Scientist: The target is the tail terminator from Alphaproteobacteria, possibly just one domain of it.

Target sequence: MSSLAVKTAVRARLTALWDPVNAAIREPNRSFDPQGRPWIDIRFPGAGADRADIGDAENPLWNEVGAFMVDVYIPAGDGPDLADALAEAAAAIFQGREFDGVECRNRLPGQSGERAPEGMQGAWWGVSFGIGYRYQSIGSP

Starting binder: HRERIREILERAAEAFAGIDRDDPDREEKLRELVEKYSDELLPYLPDPDSPRSERLARAILAGAYIAAVVDDPALIEKFVDIARQ

Folding the sequences together gives this model.
Amino acid sequence: MSSLAVKTAVRARLTALWDPVNAAIREPNRSFDPQGRPWIDIRFPGAGADRADIGDAENPLWNEVGAFMVDVYIPAGDGPDLADALAEAAAAIFQGREFDGVECRNRLPGQSGERAPEGMQGAWWGVSFGIGYRYQSIGSP
Amino acid sequence: HRERIREILERAAEAFAGIDRDDPDREEKLRELVEKYSDELLPYLPDPDSPRSERLARAILAGAYIAAVVDDPALIEKFVDIARQ
Repeated sequence: MSSLAVKTAVRARLTALWDPVNAAIREPNRSFDPQGRPWIDIRFPGAGADRADIGDAENPLWNEVGAFMVDVYIPAGDGPDLADALAEAAAAIFQGREFDGVECRNRLPGQSGERAPEGMQGAWWGVSFGIGYRYQSIGSP
Repeated sequence: HRERIREILERAAEAFAGIDRDDPDREEKLRELVEKYSDELLPYLPDPDSPRSERLARAILAGAYIAAVVDDPALIEKFVDIARQ
């Protein structure tokens, strides 16, 4: 499972760089009404942590390696171009970037298609992609 | 009209980069720039009279904004390609 530090850094970066005029950002476990606008979500499907150094038992260096998924949703029937544009903009925030100790890597494949996301009314077209990352920390993972 | 789209997005990215991060009016200035460049871009999209195309223009401008804030102007070409879809 991705650490709190990684989840916090990733969400803060999206919030700081995503222009609020373009799409709404859904927060987990909170009521959300996009009002017919496109919207974006981040999921953390999992991660592992391994010790990166051998010789320092008191202050071990840990490597967390994982991925997060970015989901972009638009109203169904608006065609694929809008979702593609928003997905590319979102990917540019993360792919190949480093921030707050999070080293983002290559984009990973996701799925696209019509969806009924949990807790949302209506039909949506979703485009998803993953971002692989490494996060180093000292002490507990 | 690829060259014209590129020119619009490059000018937009330069304008976005020109706003101080600490400007107390940053959000208002961003909104004004997005409206300006979306209006310039819209005639070059496939169906400029559609509300869908207006949303697409704004999404493409999000790409130019991101190119500016991460200082990666090579990203502009990706959004030019999307605008020509």

Colleague: All structures and outcomes here are computed, by comparing predicted interfaces, rather than measured.

Scientist: The first step gives the binder aspartate in place of Val34, serine in place of Gly63 and valine in place of Gln85. The originals graze target Asp19, Ala89 and Asp81, respectively. Should I expect a boost in binding?

Colleague: No, expect a steep decline, with no reliable pose. Aspartate may repel target Asp19, or serine may crowd target Ala89.

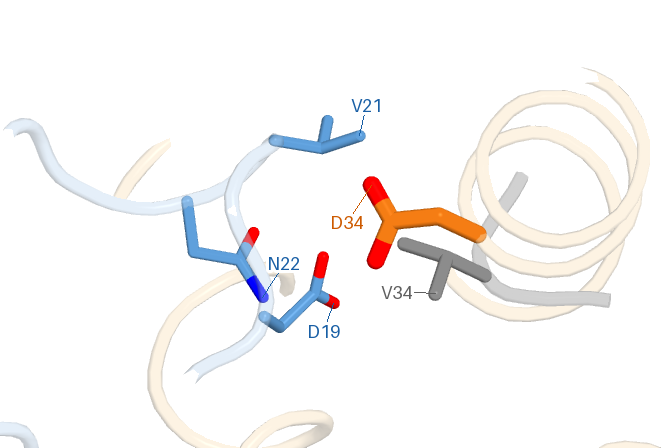
Aspartate in place of Val34 near Asp19 and Asn22, with the old side chain gray, the new orange and target residues blue. Throughout, dashed lines are the polar contacts of just the one model drawn; the discussion ignores those that don't recur across predictions.

Scientist: Next come lysine in place of Arg52, which rests on target Asp78, and tyrosine in place of Ala62, which meets target Asn22. Keep or drop?

Colleague: Either way; predicted binding hardly shifts, so the start remains the running best. Lysine keeps its predecessor's contact and hydrogen-bonds to target Gly77's backbone. Tyrosine meets target Asp19 while binder Tyr65 leaves it, perhaps an even trade.

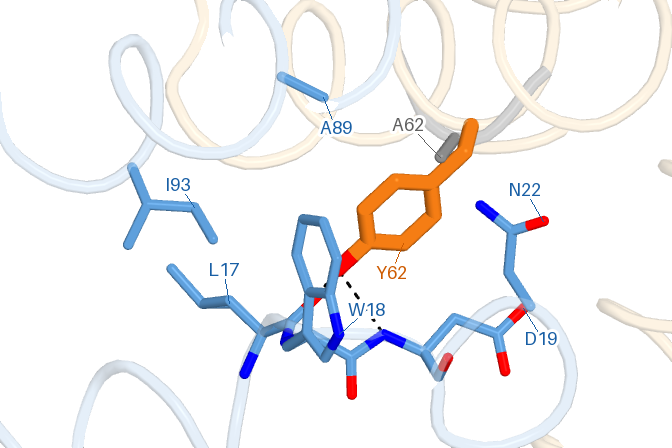
Tyrosine in place of Ala62, with target Asp19 and Asn22.

Scientist: Take phenylalanine in place of Tyr65, tyrosine in place of Phe79 and phenylalanine in place of Ile82. The first original touches target Asp19; the others cover target Ala85, Glu88 and Ala89. Is this a weaker binder?

Colleague: Yes, it is predicted weaker. Phe65 shifts to target Leu17, Tyr79 loses target Ala89, and Phe82 adds target Asp84. The bulkier pair may fit that helix poorly.

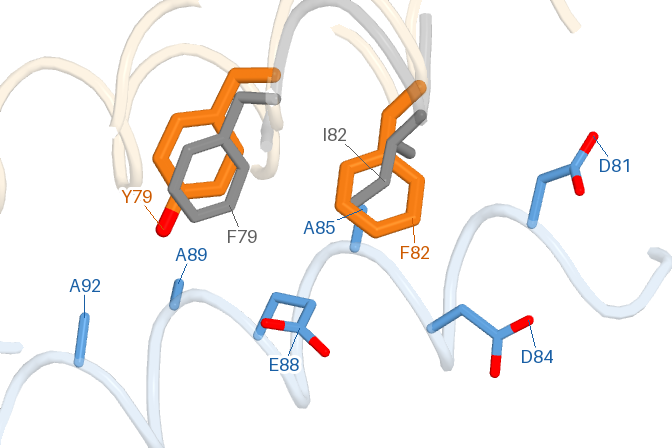
Phenylalanine in place of Ile82 and tyrosine in place of Phe79, by target Ala85 and Glu88.

Scientist: Should I expect a boost from valine in place of Ala57, which has no steady contact, plus alanine in place of Phe79 and valine in place of Ile82, both against target Glu88?

Colleague: No, expect a decline. Val57 and Ala79 make no lasting contact, and Val82 keeps only target Ala85. The shorter side chains probably leave that helix undercovered.

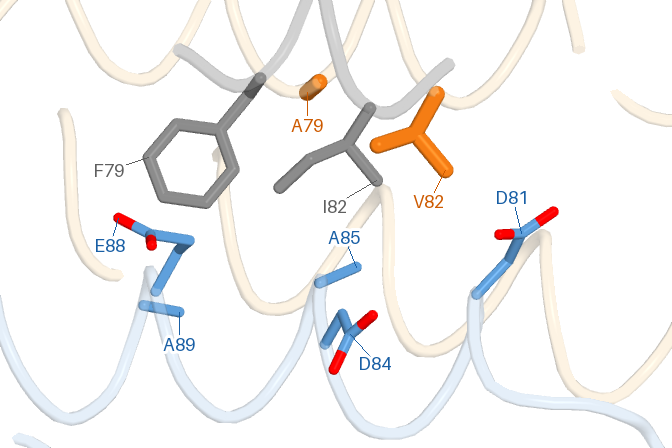
Valine in place of Ile82 and alanine in place of Phe79, by target Ala85 and Glu88.

Scientist: Would you keep isoleucine in place of Leu56, which lies against target Asp81, with methionine in place of Leu75, against target Ala92?

Colleague: Drop them; predicted binding suffers. Methionine preserves its contact, but isoleucine only brushes target Asp81 and Leu82, and binder Ala62 loses target Asn22. Branching nearer the backbone may cost reach.

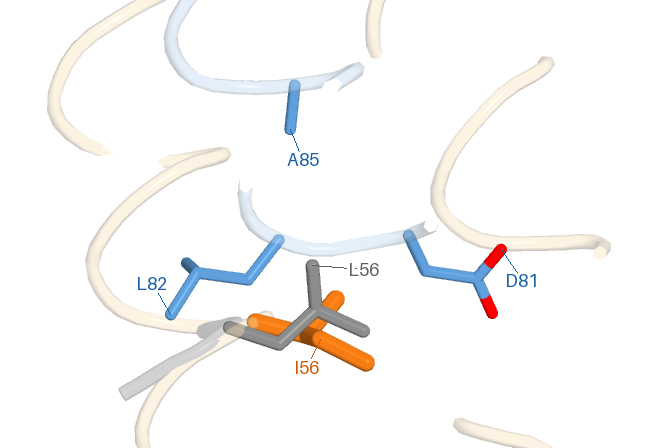
Isoleucine in place of Leu56, with target Asp81 and Leu82.

Scientist: Binder Arg58 skims target Val21 and Asn22, and Ala62 sits against the latter. Do tyrosine in place of Arg58 and phenylalanine in place of Ala62 weaken binding?

Colleague: Yes, greatly, in the prediction, and no dependable pose emerges. Position 62 accommodated tyrosine earlier, so ring size alone seems an unlikely cause.

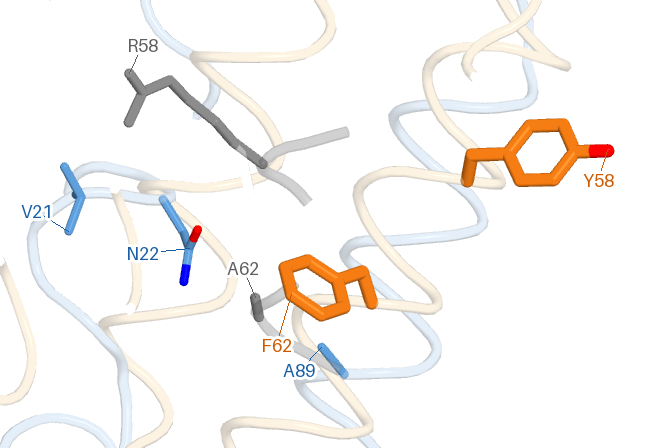
Phenylalanine in place of Ala62 and tyrosine in place of Arg58, overlaid on the earlier pose near target Val21 and Asn22.

Scientist: At those same sites, should I expect glutamate in place of Arg58 and valine in place of Ala62 to help?

Colleague: No, expect a sharp decline, again without a trustworthy pose. Both variants remove Arg58, whose charge may suit this acidic target surface, but neither isolates it.

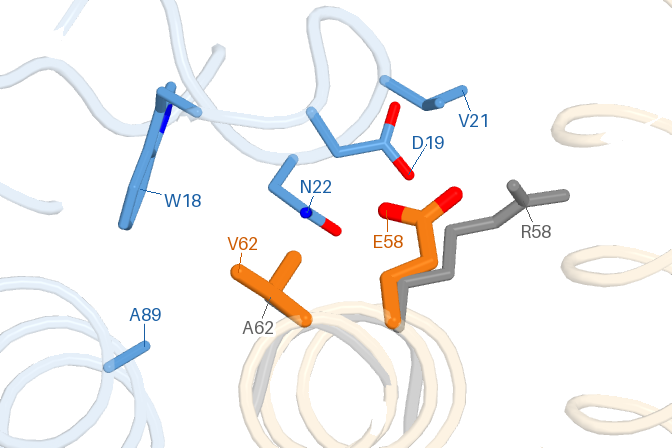
Valine in place of Ala62 and glutamate in place of Arg58, overlaid on the earlier pose near target Asp19 and Asn22.

Scientist: Consider phenylalanine in place of Ala59, which touches target Leu86, and leucine in place of Val70, which touches target Arg97. Keep or drop?

Colleague: Drop; modelled binding suffers. The ring reaches target Pro38, Ile74 and Leu82, among others, and leucine meets target Ala92 and Ile93. But binder Arg52, Arg55 and Leu56 each lose a contact, suggesting the added bulk displaces their helix.

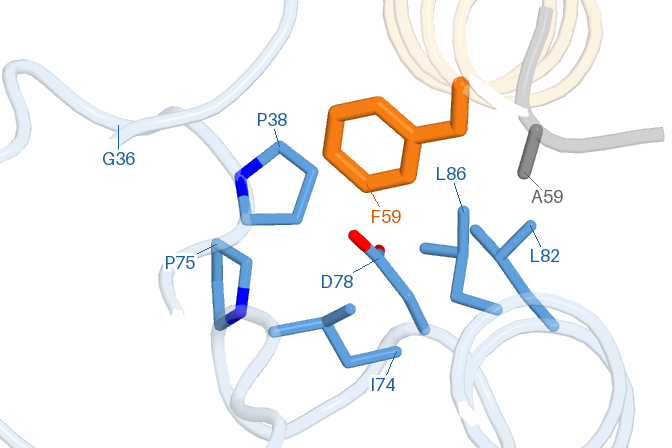
Phenylalanine in place of Ala59, among target Pro38, Ile74 and Leu82.

Scientist: Binder Lys78 forms a salt bridge with target Glu88, near target Arg107, and Phe79 leans on target Glu88 and Ala89. Do arginine in place of Lys78 and leucine in place of Phe79 weaken binding?

Colleague: No, it is predicted stronger, and this becomes the running best. Arginine keeps the bridge and the like-charged neighbor. Leucine settles on target Ala85, and binder Val70 gains a backbone hydrogen bond to target Arg97. Leucine's intermediate size may seat the helices better, though the replacements share the credit.

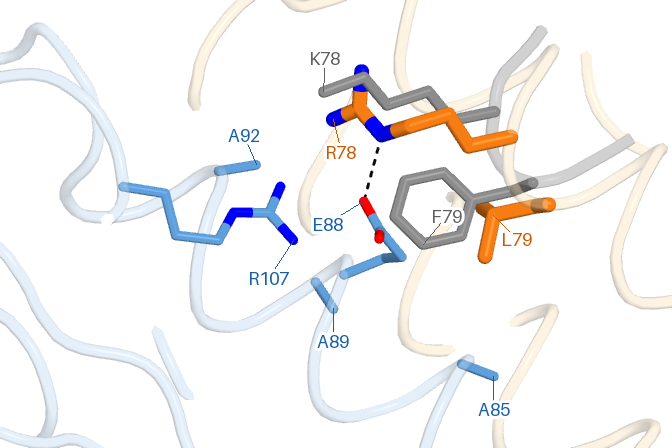
Arginine in place of Lys78 and leucine in place of Phe79, with target Ala85, Glu88 and Arg107.

Scientist: From there, should I expect a boost from leucine in place of Ala62, now without a steady partner, and isoleucine in place of Gln85, which grazes target Asp81?

Colleague: No, expect a decline. Leucine reaches target Trp18 and Asp19, and isoleucine presses on target Asp81. Nonpolar groups may shield those carboxylates from water without compensation.

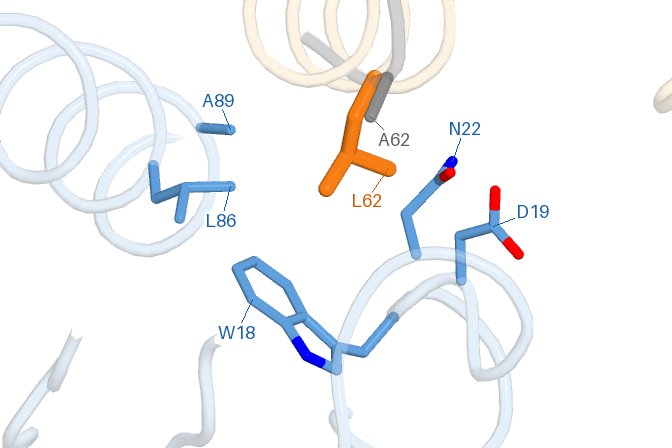
Leucine in place of Ala62, with target Trp18 and Asp19.

Scientist: Would you keep asparagine in place of Leu30, which brushes target Asp19, with lysine in place of Arg55, which bridges to target Asp78?

Colleague: Keep them; predicted binding improves, making this the running best. Asparagine meets target Pro20, while lysine retains the salt bridge and lies along target Leu82. The extra packing may help, though either replacement could be responsible.

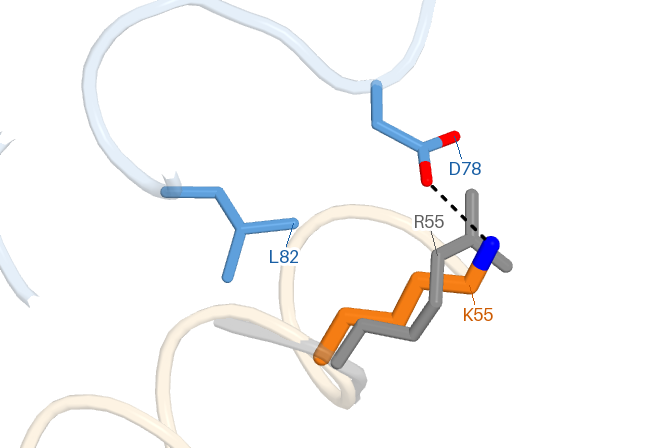
Lysine in place of Arg55, with target Asp78 and Leu82.

Scientist: Now take asparagine in place of that Lys55, tyrosine in place of Val70, which touches target Ala92 and Arg97, and alanine in place of Leu75, now on target Glu88. Is binding weaker?

Colleague: Yes, far weaker by prediction, with no credible pose. Removing the charge facing target Asp78 while reshaping the interface's other end may unsettle both anchors.

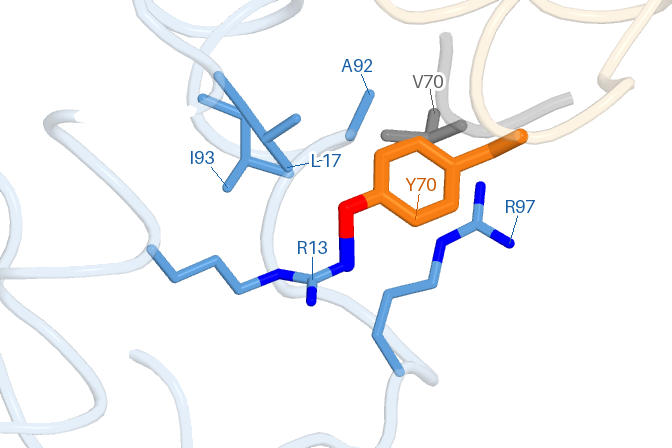
Tyrosine in place of Val70, near target Ala92, Ile93 and Arg97.

Scientist: Should I expect a boost from phenylalanine in place of Lys55, leucine in place of Ala59 and leucine in place of Ala62? The originals contact target Asp78, Leu86 and Val21, respectively.

Colleague: No, expect a large decline. The new side chains add hydrophobic contacts, including target Pro38 and Trp18, but the salt bridge disappears and binder Leu56 leaves target Asp81. Lost charge pairing and crowding are plausible causes.

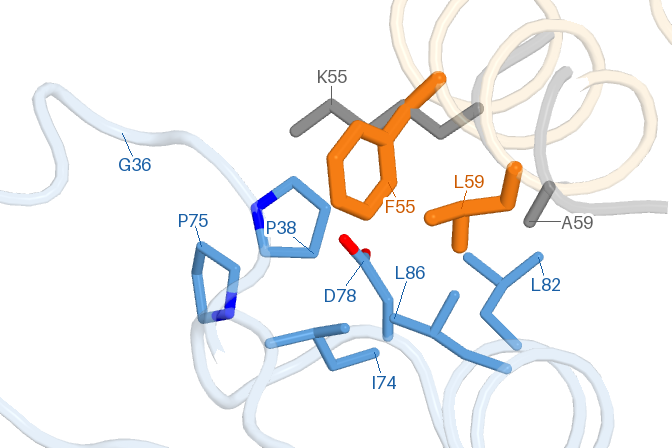
Phenylalanine in place of Lys55 and leucine in place of Ala59, with target Asp78, Leu82 and Leu86.

Scientist: Next are isoleucine in place of Leu33, which lacks steady contacts, arginine in place of Leu56, on target Asp81, and valine in place of Ile66, amid target Leu17, Val21, Ala89 and Ile93. Keep or drop?

Colleague: Drop; predicted binding suffers heavily, although arginine bridges to target Asp81. Ile33 stays off the interface, while valine gains target Trp18 but loses Leu17 and Val21. It may underfill that hydrophobic patch.

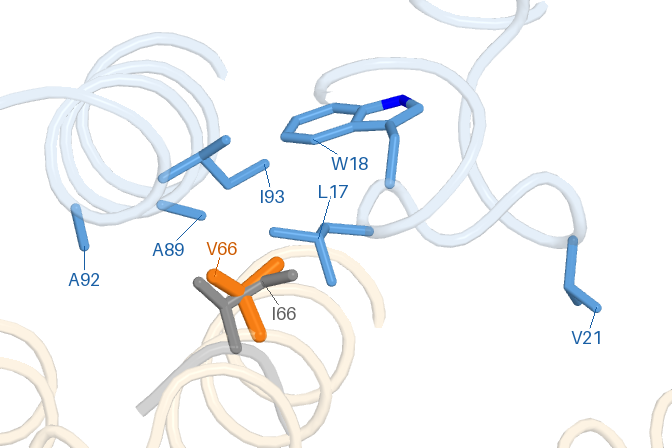
Valine in place of Ile66, among target Leu17, Val21 and Ile93.

Scientist: Do asparagine in place of Ala62, arginine in place of Tyr65 and glycine in place of Asp71 weaken binding? The originals touch target Val21, Pro20 and, faintly, Arg97.

Colleague: No, the prediction is stronger binding, and this becomes the running best. Asparagine hydrogen-bonds to target Asn22 and arginine to target Leu17's backbone, while glycine stays marginal. Matching polar partners probably helps, though no replacement is isolated.

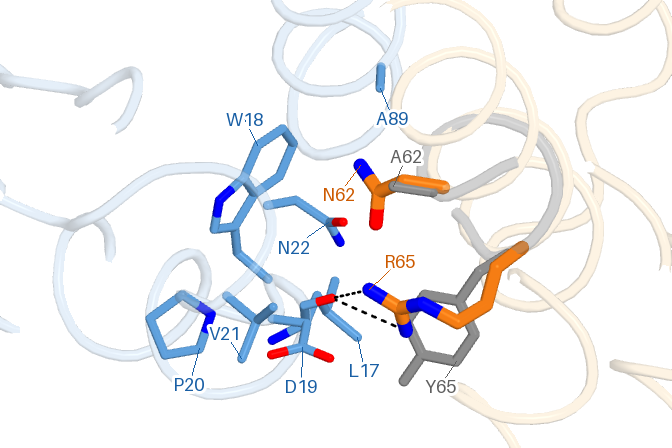
Arginine in place of Tyr65 and asparagine in place of Ala62, with target Leu17 and Asn22.

Scientist: Should I expect a boost from aspartate in place of Glu77 and serine in place of Arg84, two binder residues without steady target contacts?

Colleague: No, expect essentially no change, so the running best stands. Neither newcomer engages the target, which probably explains it.

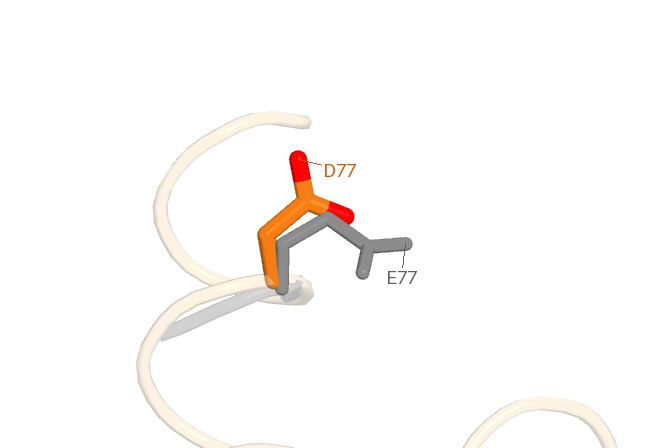
Aspartate in place of Glu77, with no target residue near enough to draw.

Scientist: Which design is best overall?

Colleague: The one carrying Asn30, Lys55, Asn62, Arg65, Gly71, Arg78 and Leu79. It is predicted to bind far better than the start, with a confidently modelled interface.

Final binder: HRERIREILERAAEAFAGIDRDDPDREEKNRELVEKYSDELLPYLPDPDSPRSEKLARAILNGARIAAVVGDPALIERLVDIARQ

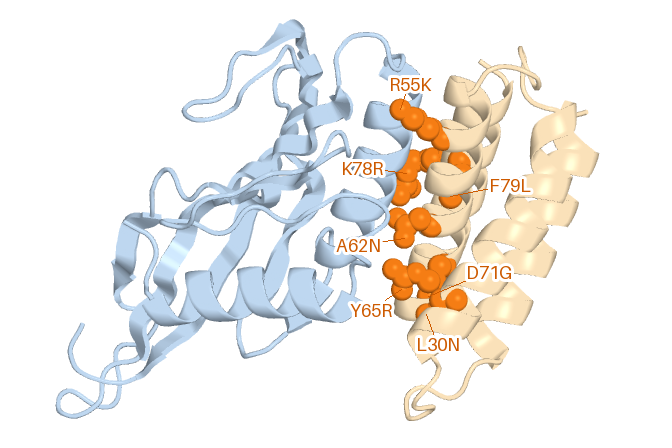
The final complex, with the target pale blue, the binder pale orange and changed side chains as orange spheres.

Scientist: What does this target want from a binder?

Colleague: The predictions favor a closely fitted nonpolar center: small Ala59 against target Leu86, Ile66 against target Ala89 and Ile93, and medium aliphatic side chains at binder positions 56, 70, 75, 79 and 82. Around it they favor positive charges, with binder Arg31, Lys55 and Arg78 pairing with target Asp19, Asp78 and Glu88, and hydrogen-bond donors at binder positions 52, 62 and 65.

They disfavor variants that remove the charge at binder position 55, replace Arg58, enlarge Ala59 or Val70, or shorten Ile66. These lessons come from combined replacements, so each is tentative.